Minibinder design against a Sphingopyxis DUF4440 domain-containing protein

Target sequence: MQVIEAIAACDEALRTAMLAGDAEALEQLLADDMIFVDQQGVRRSRDDDIAAHRSGLLDLSSLDFRGDRLVRPYGDLASVVVTTDVAGSYGGTAFFGTFSYLRLWKQQGDRWQIILAQCTACPSSEL

Starting binder sequence: NSKRKLTKAEKKEERRRELLEQLQELPPAAREQLEGIIEEIEAGEINPFDGAQQLFQVLQEQGVKVPGGMDKDELIDAVKEYLRQ

Backbone model:
Amino acid sequence: MQVIEAIAACDEALRTAMLAGDAEALEQLLADDMIFVDQQGVRRSRDDDIAAHRSGLLDLSSLDFRGDRLVRPYGDLASVVVTTDVAGSYGGTAFFGTFSYLRLWKQQGDRWQIILAQCTACPSSEL
Amino acid sequence: NSKRKLTKAEKKEERRRELLEQLQELPPAAREQLEGIIEEIEAGEINPFDGAQQLFQVLQEQGVKVPGGMDKDELIDAVKEYLRQ
């Protein structure tokens, strides 16, 4: 229970940081060697992800969960799965999409950081 | 025109205006598609975000450039405003 609540709080801090484009918060939440696999299967580094937010190349307008986070602890690891309705722009081009995110959090001393994440596009009419 | 930093509300109004200007060029068939989607949203027949994605798809097919920064509510509200004209 304490681990699940801690991960939910960290994952909420991530959501807030992405919406704000808060590179400093992202630096605290993303592990140095994190890999993100985007909706097209492209591997993105931690630094690429932070730079996209810092520069405004990726500018998120909304990140609204469709349902609750599914949080599952595995000792010093925890997974989060959540479906998210996302609006934003990339390189100035608007997009709207629904994505299933998988994030893997790892305990790094007294804090948690994401070491791996992936998103998958969901069909808009799937209920 | 203005050199000062726009407020959040002013940026939102600018996006709305930019989109509405483009919507004036839509053919009747596209207008009917948008109207049908709005009716489904208002009737609760589809999730509003799914409806916004369908609106967005119709607009993209028509070559409309939806301003960056819009969320689902802004898109829905702008299309509803257009349909009232």

All structures and outcomes here are model predictions, and none is an experimental result.

The first step is K12R+G36I+D50E+Q62R. Of these binder residues only D50, in helix 3, holds steady contacts: a salt bridge with target R66 and packing against target S124. The flag on this set is a possible large affinity loss, and the model cannot place the variant confidently. A longer acid may misalign the salt bridge, but any of the four replacements could be responsible. The starting design remains the current lead.

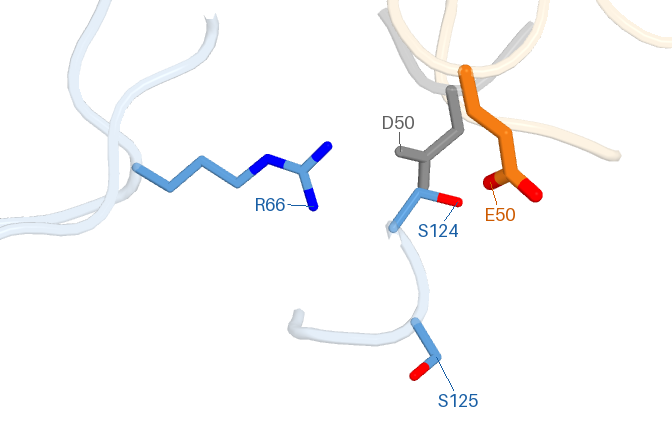
D50E with target R66, S124 and S125, with the old side chain in gray, the new one in orange and target residues in blue. Throughout, dashed lines are the polar contacts of just the one model drawn; only those that persist from model to model count as bonds in the text.

G68N replaces a binder loop glycine that grazes target S89 and A94. The predicted verdict is essentially unchanged binding. The asparagine packs against target S89 and hydrogen-bonds to the backbone of target G92 and A94, perhaps only repaying the cost of taking its amide out of water. It is not kept.

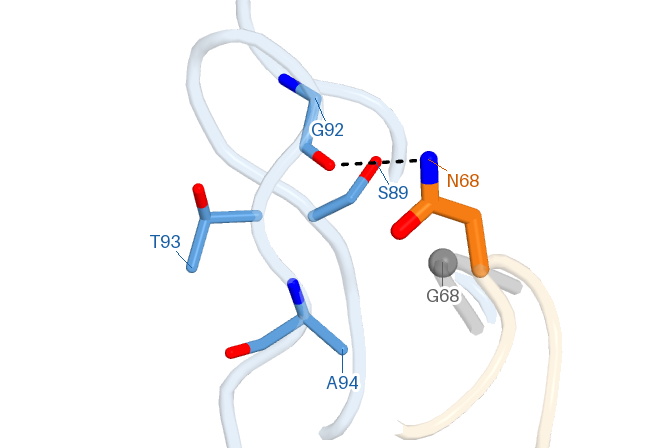
G68N with target S89, G92, T93 and A94.

F49W enlarges a helix 3 ring that rests on target strand residues D85, V86, F96 and G97. For this variant, the interface is predicted to bind far worse. No reliable pose emerges, possibly because the indole is too large for the space the phenyl ring fills. F49 stays.

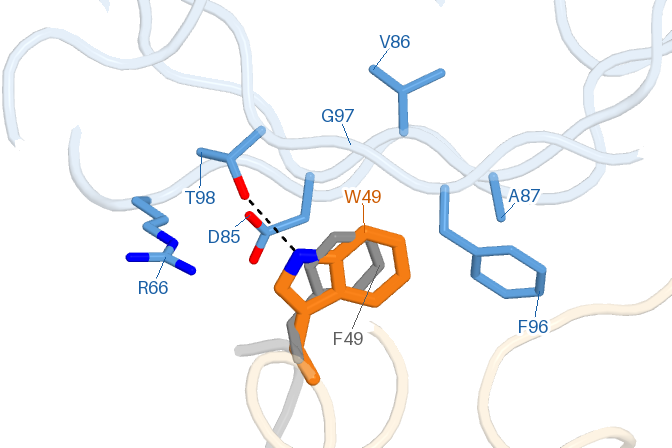
F49W with target R66, D85, V86, A87, F96, G97 and T98.

G68P returns to the glycine lying lightly against target S89 and A94. With proline in place, predicted binding is stronger than for the current lead. The new residue only brushes target S89, G92 and A94, so contacts explain little. Proline may instead stiffen the loop in a shape suited to binding, which asparagine would not do. G68P is carried forward.

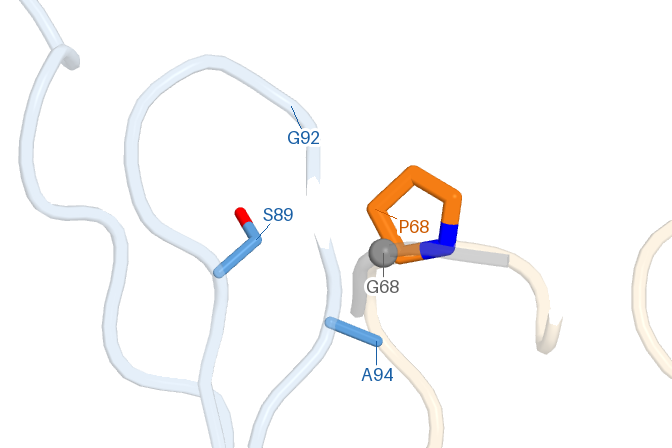
G68P with target S89, G92 and A94.

D71I replaces a binder loop aspartate in faint contact with target S62, A87 and F96. The flag on D71I is a possible affinity gain. The isoleucine packs against target S61, while binder G69 loses its backbone hydrogen bond to that serine. Adding packing and removing an unpaired charge near nonpolar surface plausibly outweigh the lost bond. D71I joins the current lead.

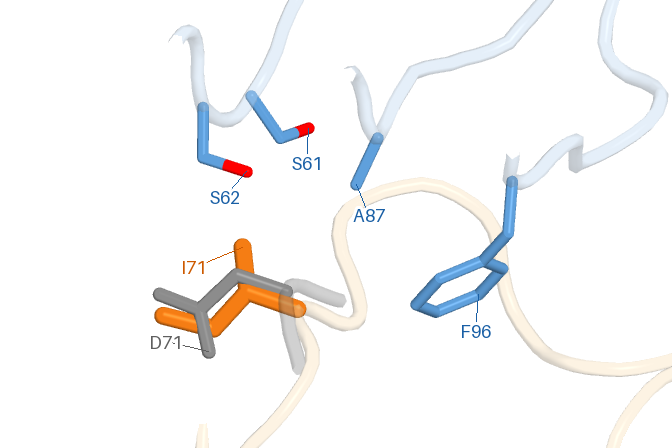
D71I with target S61, S62, A87 and F96.

P67W changes a binder loop proline that just reaches target A94. The computed verdict is greatly reduced binding, with no dependable placement on the target. So light a contact does not explain this, though the loop may need the proline's rigidity or lack room for tryptophan. P67 is retained.

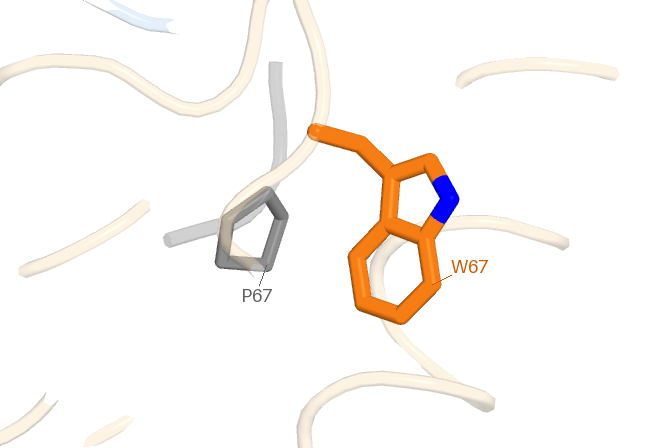
P67W, with no target residue near enough to be drawn.

The next step is K3S+G36A+N47E+A52V. Binder N47, in a loop, skims target R66, while K3, G36 and the helix 3 residue A52 have no lasting target contact. For this variant, the interface is modelled to bind better. S3 and A36 still make no steady contact. V52 now packs on target F96, and E47 lies against target R66, though also near the like charge of target D85. Extra nonpolar cover on the ring and an acid beside the arginine are both plausible contributors, but neither is tested alone. All four are carried forward.

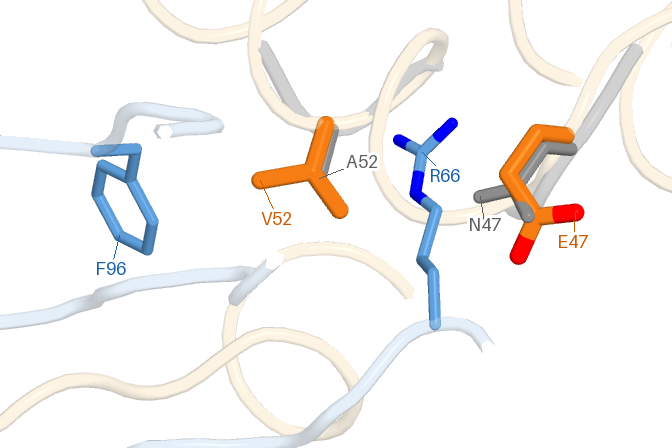
N47E and A52V with target R66 and F96.

V52I adds one carbon to the binder valine that packs on target F96. With it in place, binding is predicted to be far weaker than for the current lead, and the pose is uncertain. The space beside the ring seems to admit alanine or valine but little more. V52 stays.

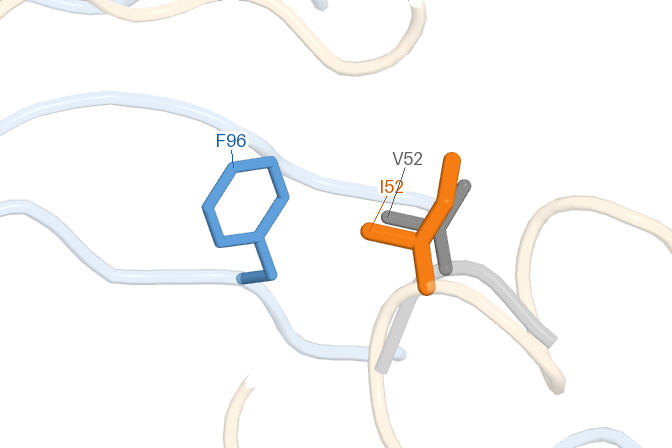
V52I with target F96.

Q57N shortens a helix 3 glutamine that has no steady contact with the target. The flag on Q57N is a possible no-op for affinity. The asparagine makes no regular contact either, so the exchange of similar amides probably goes unfelt at the interface. The current lead keeps Q57.

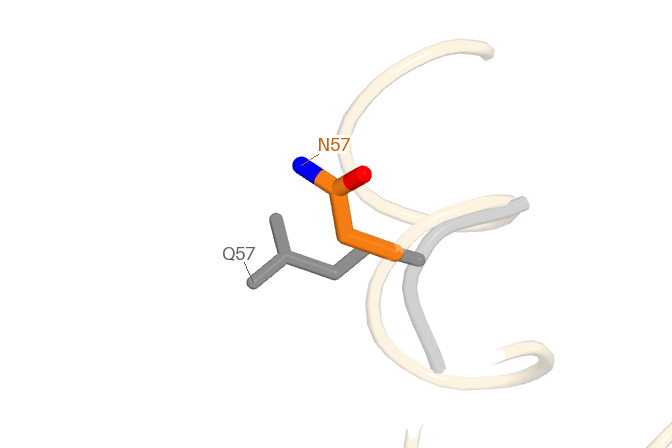
Q57N, with no target residue within drawing range.

V66Y replaces the binder loop valine that sits against target A94. The predicted verdict is sharply reduced binding. The model finds no convincing pose, and a likely reason is that tyrosine overfills a spot suited to a compact side chain. The replacement is dropped.

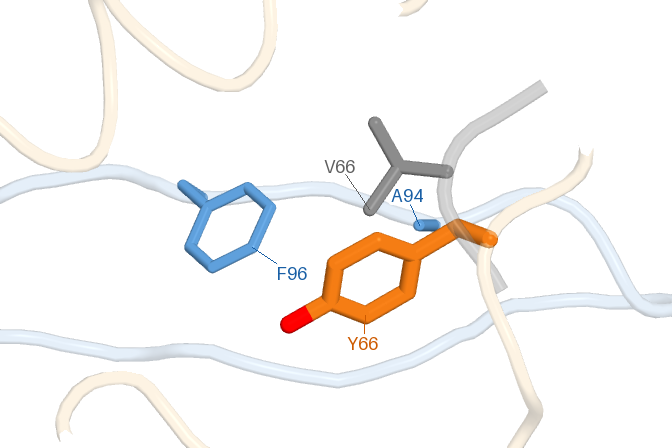
V66Y with target A94 and F96.

F49K puts a flexible, charged chain in place of the binder ring lying on target D85, V86, F96 and G97. For the F49K variant, the interface is expected to bind much worse. There is no trustworthy pose. Lysine could in principle pair with target D85, but it probably cannot replace the flat nonpolar face that covers this patch. F49 stays.

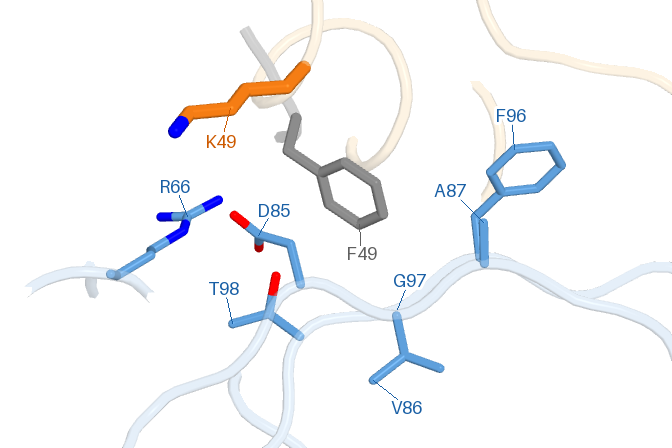
F49K with target R66, D85, V86, A87, F96, G97 and T98.

Q53S+P67M+M70V+I71H changes one helix 3 residue and three in the following loop. Binder Q53 packs on target F96 and G97 and hydrogen-bonds to target T98. P67 lightly meets target A94, M70 grazes target A87 and F96, and I71 packs on target S61. With these replacements in place, computed binding is far weaker than for the current lead, and no pose is well supported. Serine is probably too short to do the glutamine's work, although the loop changes could matter as much. None is kept.

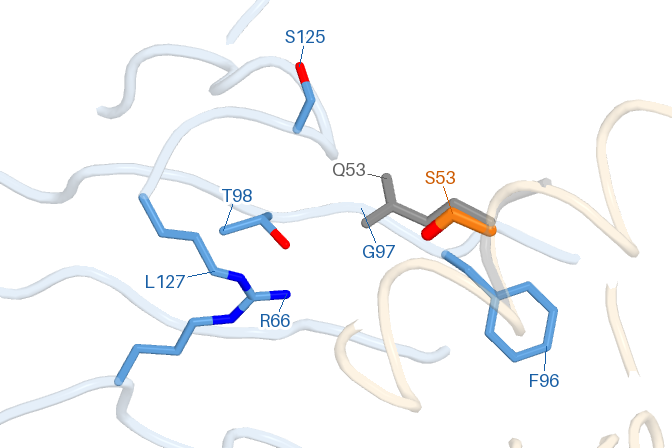
Q53S with target R66, F96, G97, T98, S125 and L127.

F49W is tried again, now on the current lead, where F49 still covers target D85, V86, F96 and G97. The flag is a possible large affinity loss. This time the model does place the binder: the tryptophan keeps those contacts, reaches target A87 and hydrogen-bonds to target D85 and T98. Binder E47 is no longer close to target D85, but binder Q53 loses its packing on target F96 and G97. The larger ring appears to gain its contacts at a neighbor's expense, which fits the idea of limited room. The replacement is not kept.

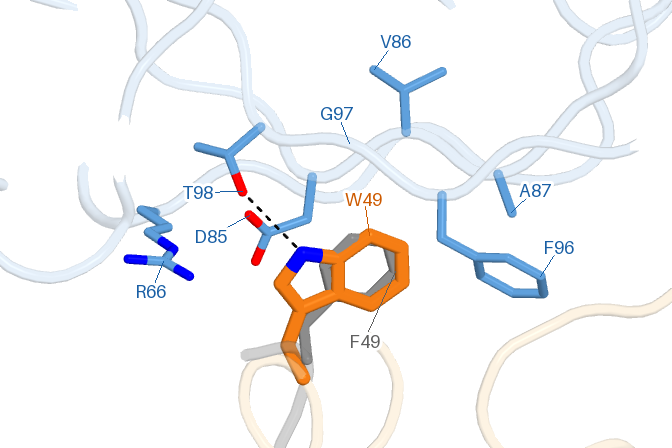
F49W with target R66, D85, V86, A87, F96, G97 and T98.

In D50E+V52L+F56Q+I71F, every replaced binder residue touches the target. D50 forms the salt bridge with target R66, V52 packs on target F96, F56 spans target A94, F95 and F96, and I71 meets target S61. The modelled verdict is severely reduced binding, without a settled pose. Glutamine removes an aromatic face, and leucine may crowd position 52 as isoleucine seems to, but the effects cannot be separated. The current lead stands.

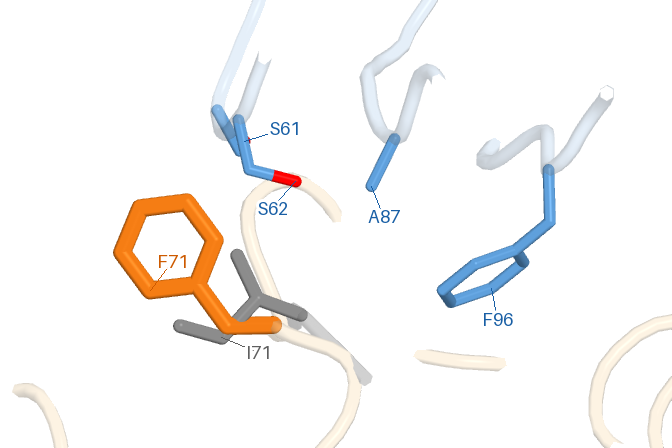
I71F, overlaid on the earlier design's pose, with target S61, S62, A87 and F96.

The next step is E47V+F49R+V66I+I71N. Binder E47 lies against target R66, F49 covers the patch around target V86 and F96, V66 touches target A94, and I71 touches target S61. For this variant, the interface is predicted to bind far worse, and its placement is unresolved. Arginine at 49 may share lysine's problem, though the other three replacements also alter contacting side chains. The set is discarded.

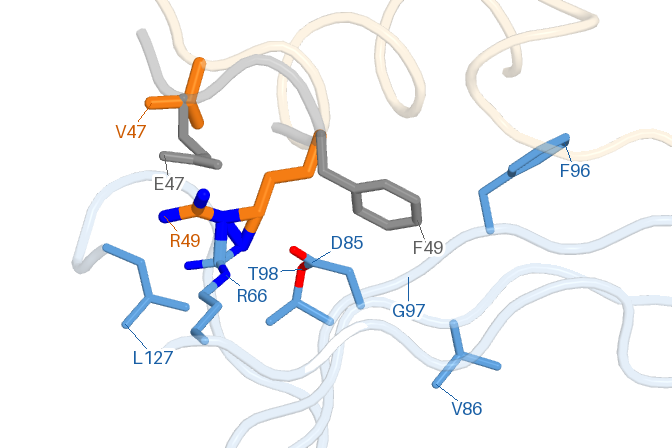
F49R and E47V with target R66, D85, V86, F96, G97, T98 and L127.

F49R+P68L+G69H+L75M pairs the same replacement of the binder's F49 ring with changes farther along the chain. Binder P68 brushes target S89, G92 and A94, G69 lightly meets target S61, and L75 in helix 4 packs on target F96. With this set in place, expected binding is much weaker than for the current lead, with no firm pose. Losing the ring and undoing the helpful proline are both plausible causes, and neither is isolated here. The current lead is unchanged.

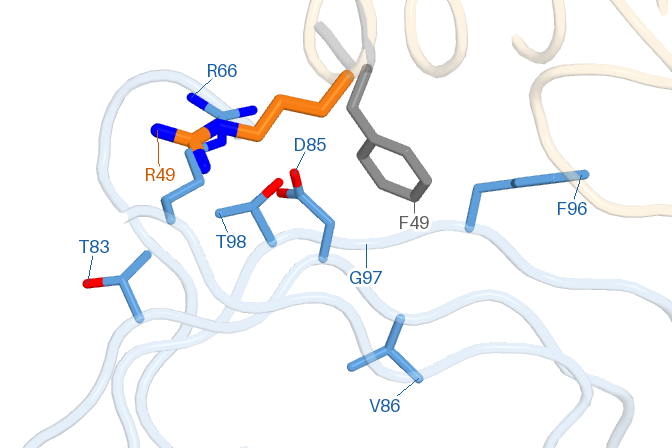
F49R, overlaid on the earlier design's pose, with target R66, T83, D85, V86, F96, G97 and T98.

The best design overall carries K3S+G36A+N47E+A52V+G68P+D71I. It is predicted to bind far better than the starting design, and its interface is modelled with confidence.

Final binder sequence: NSSRKLTKAEKKEERRRELLEQLQELPPAAREQLEAIIEEIEAGEIEPFDGVQQLFQVLQEQGVKVPPGMIKDELIDAVKEYLRQ

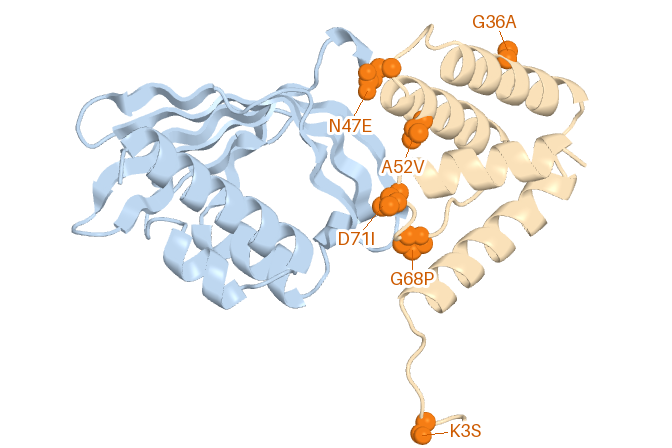
The whole final complex, with the target in pale blue, the binder in pale orange and side chains that differ from the start as orange spheres.

The predictions favor a binder that closely covers the target's strand surface around F96, which binder F49, V52, Q53, F56 and L75 all touch. Position 49 does best with phenylalanine, and position 52 with a side chain no larger than valine. Binder Q53 adds a hydrogen bond to target T98, D50 pairs with target R66, and E47 sits beside that arginine. The models support keeping these along with F56 and L75, although all five are changed only in combinations.

In the binder's loop, the predictions favor a compact valine at 66 against target A94, prolines at 67 and 68, and a nonpolar isoleucine at 71 against target S61. They disfavor tryptophan or a positive charge at 49, extra bulk at 52, and large aromatics at 66 or 67. Added hydrogen bonds, at either 49 or 68, bring no predicted gain.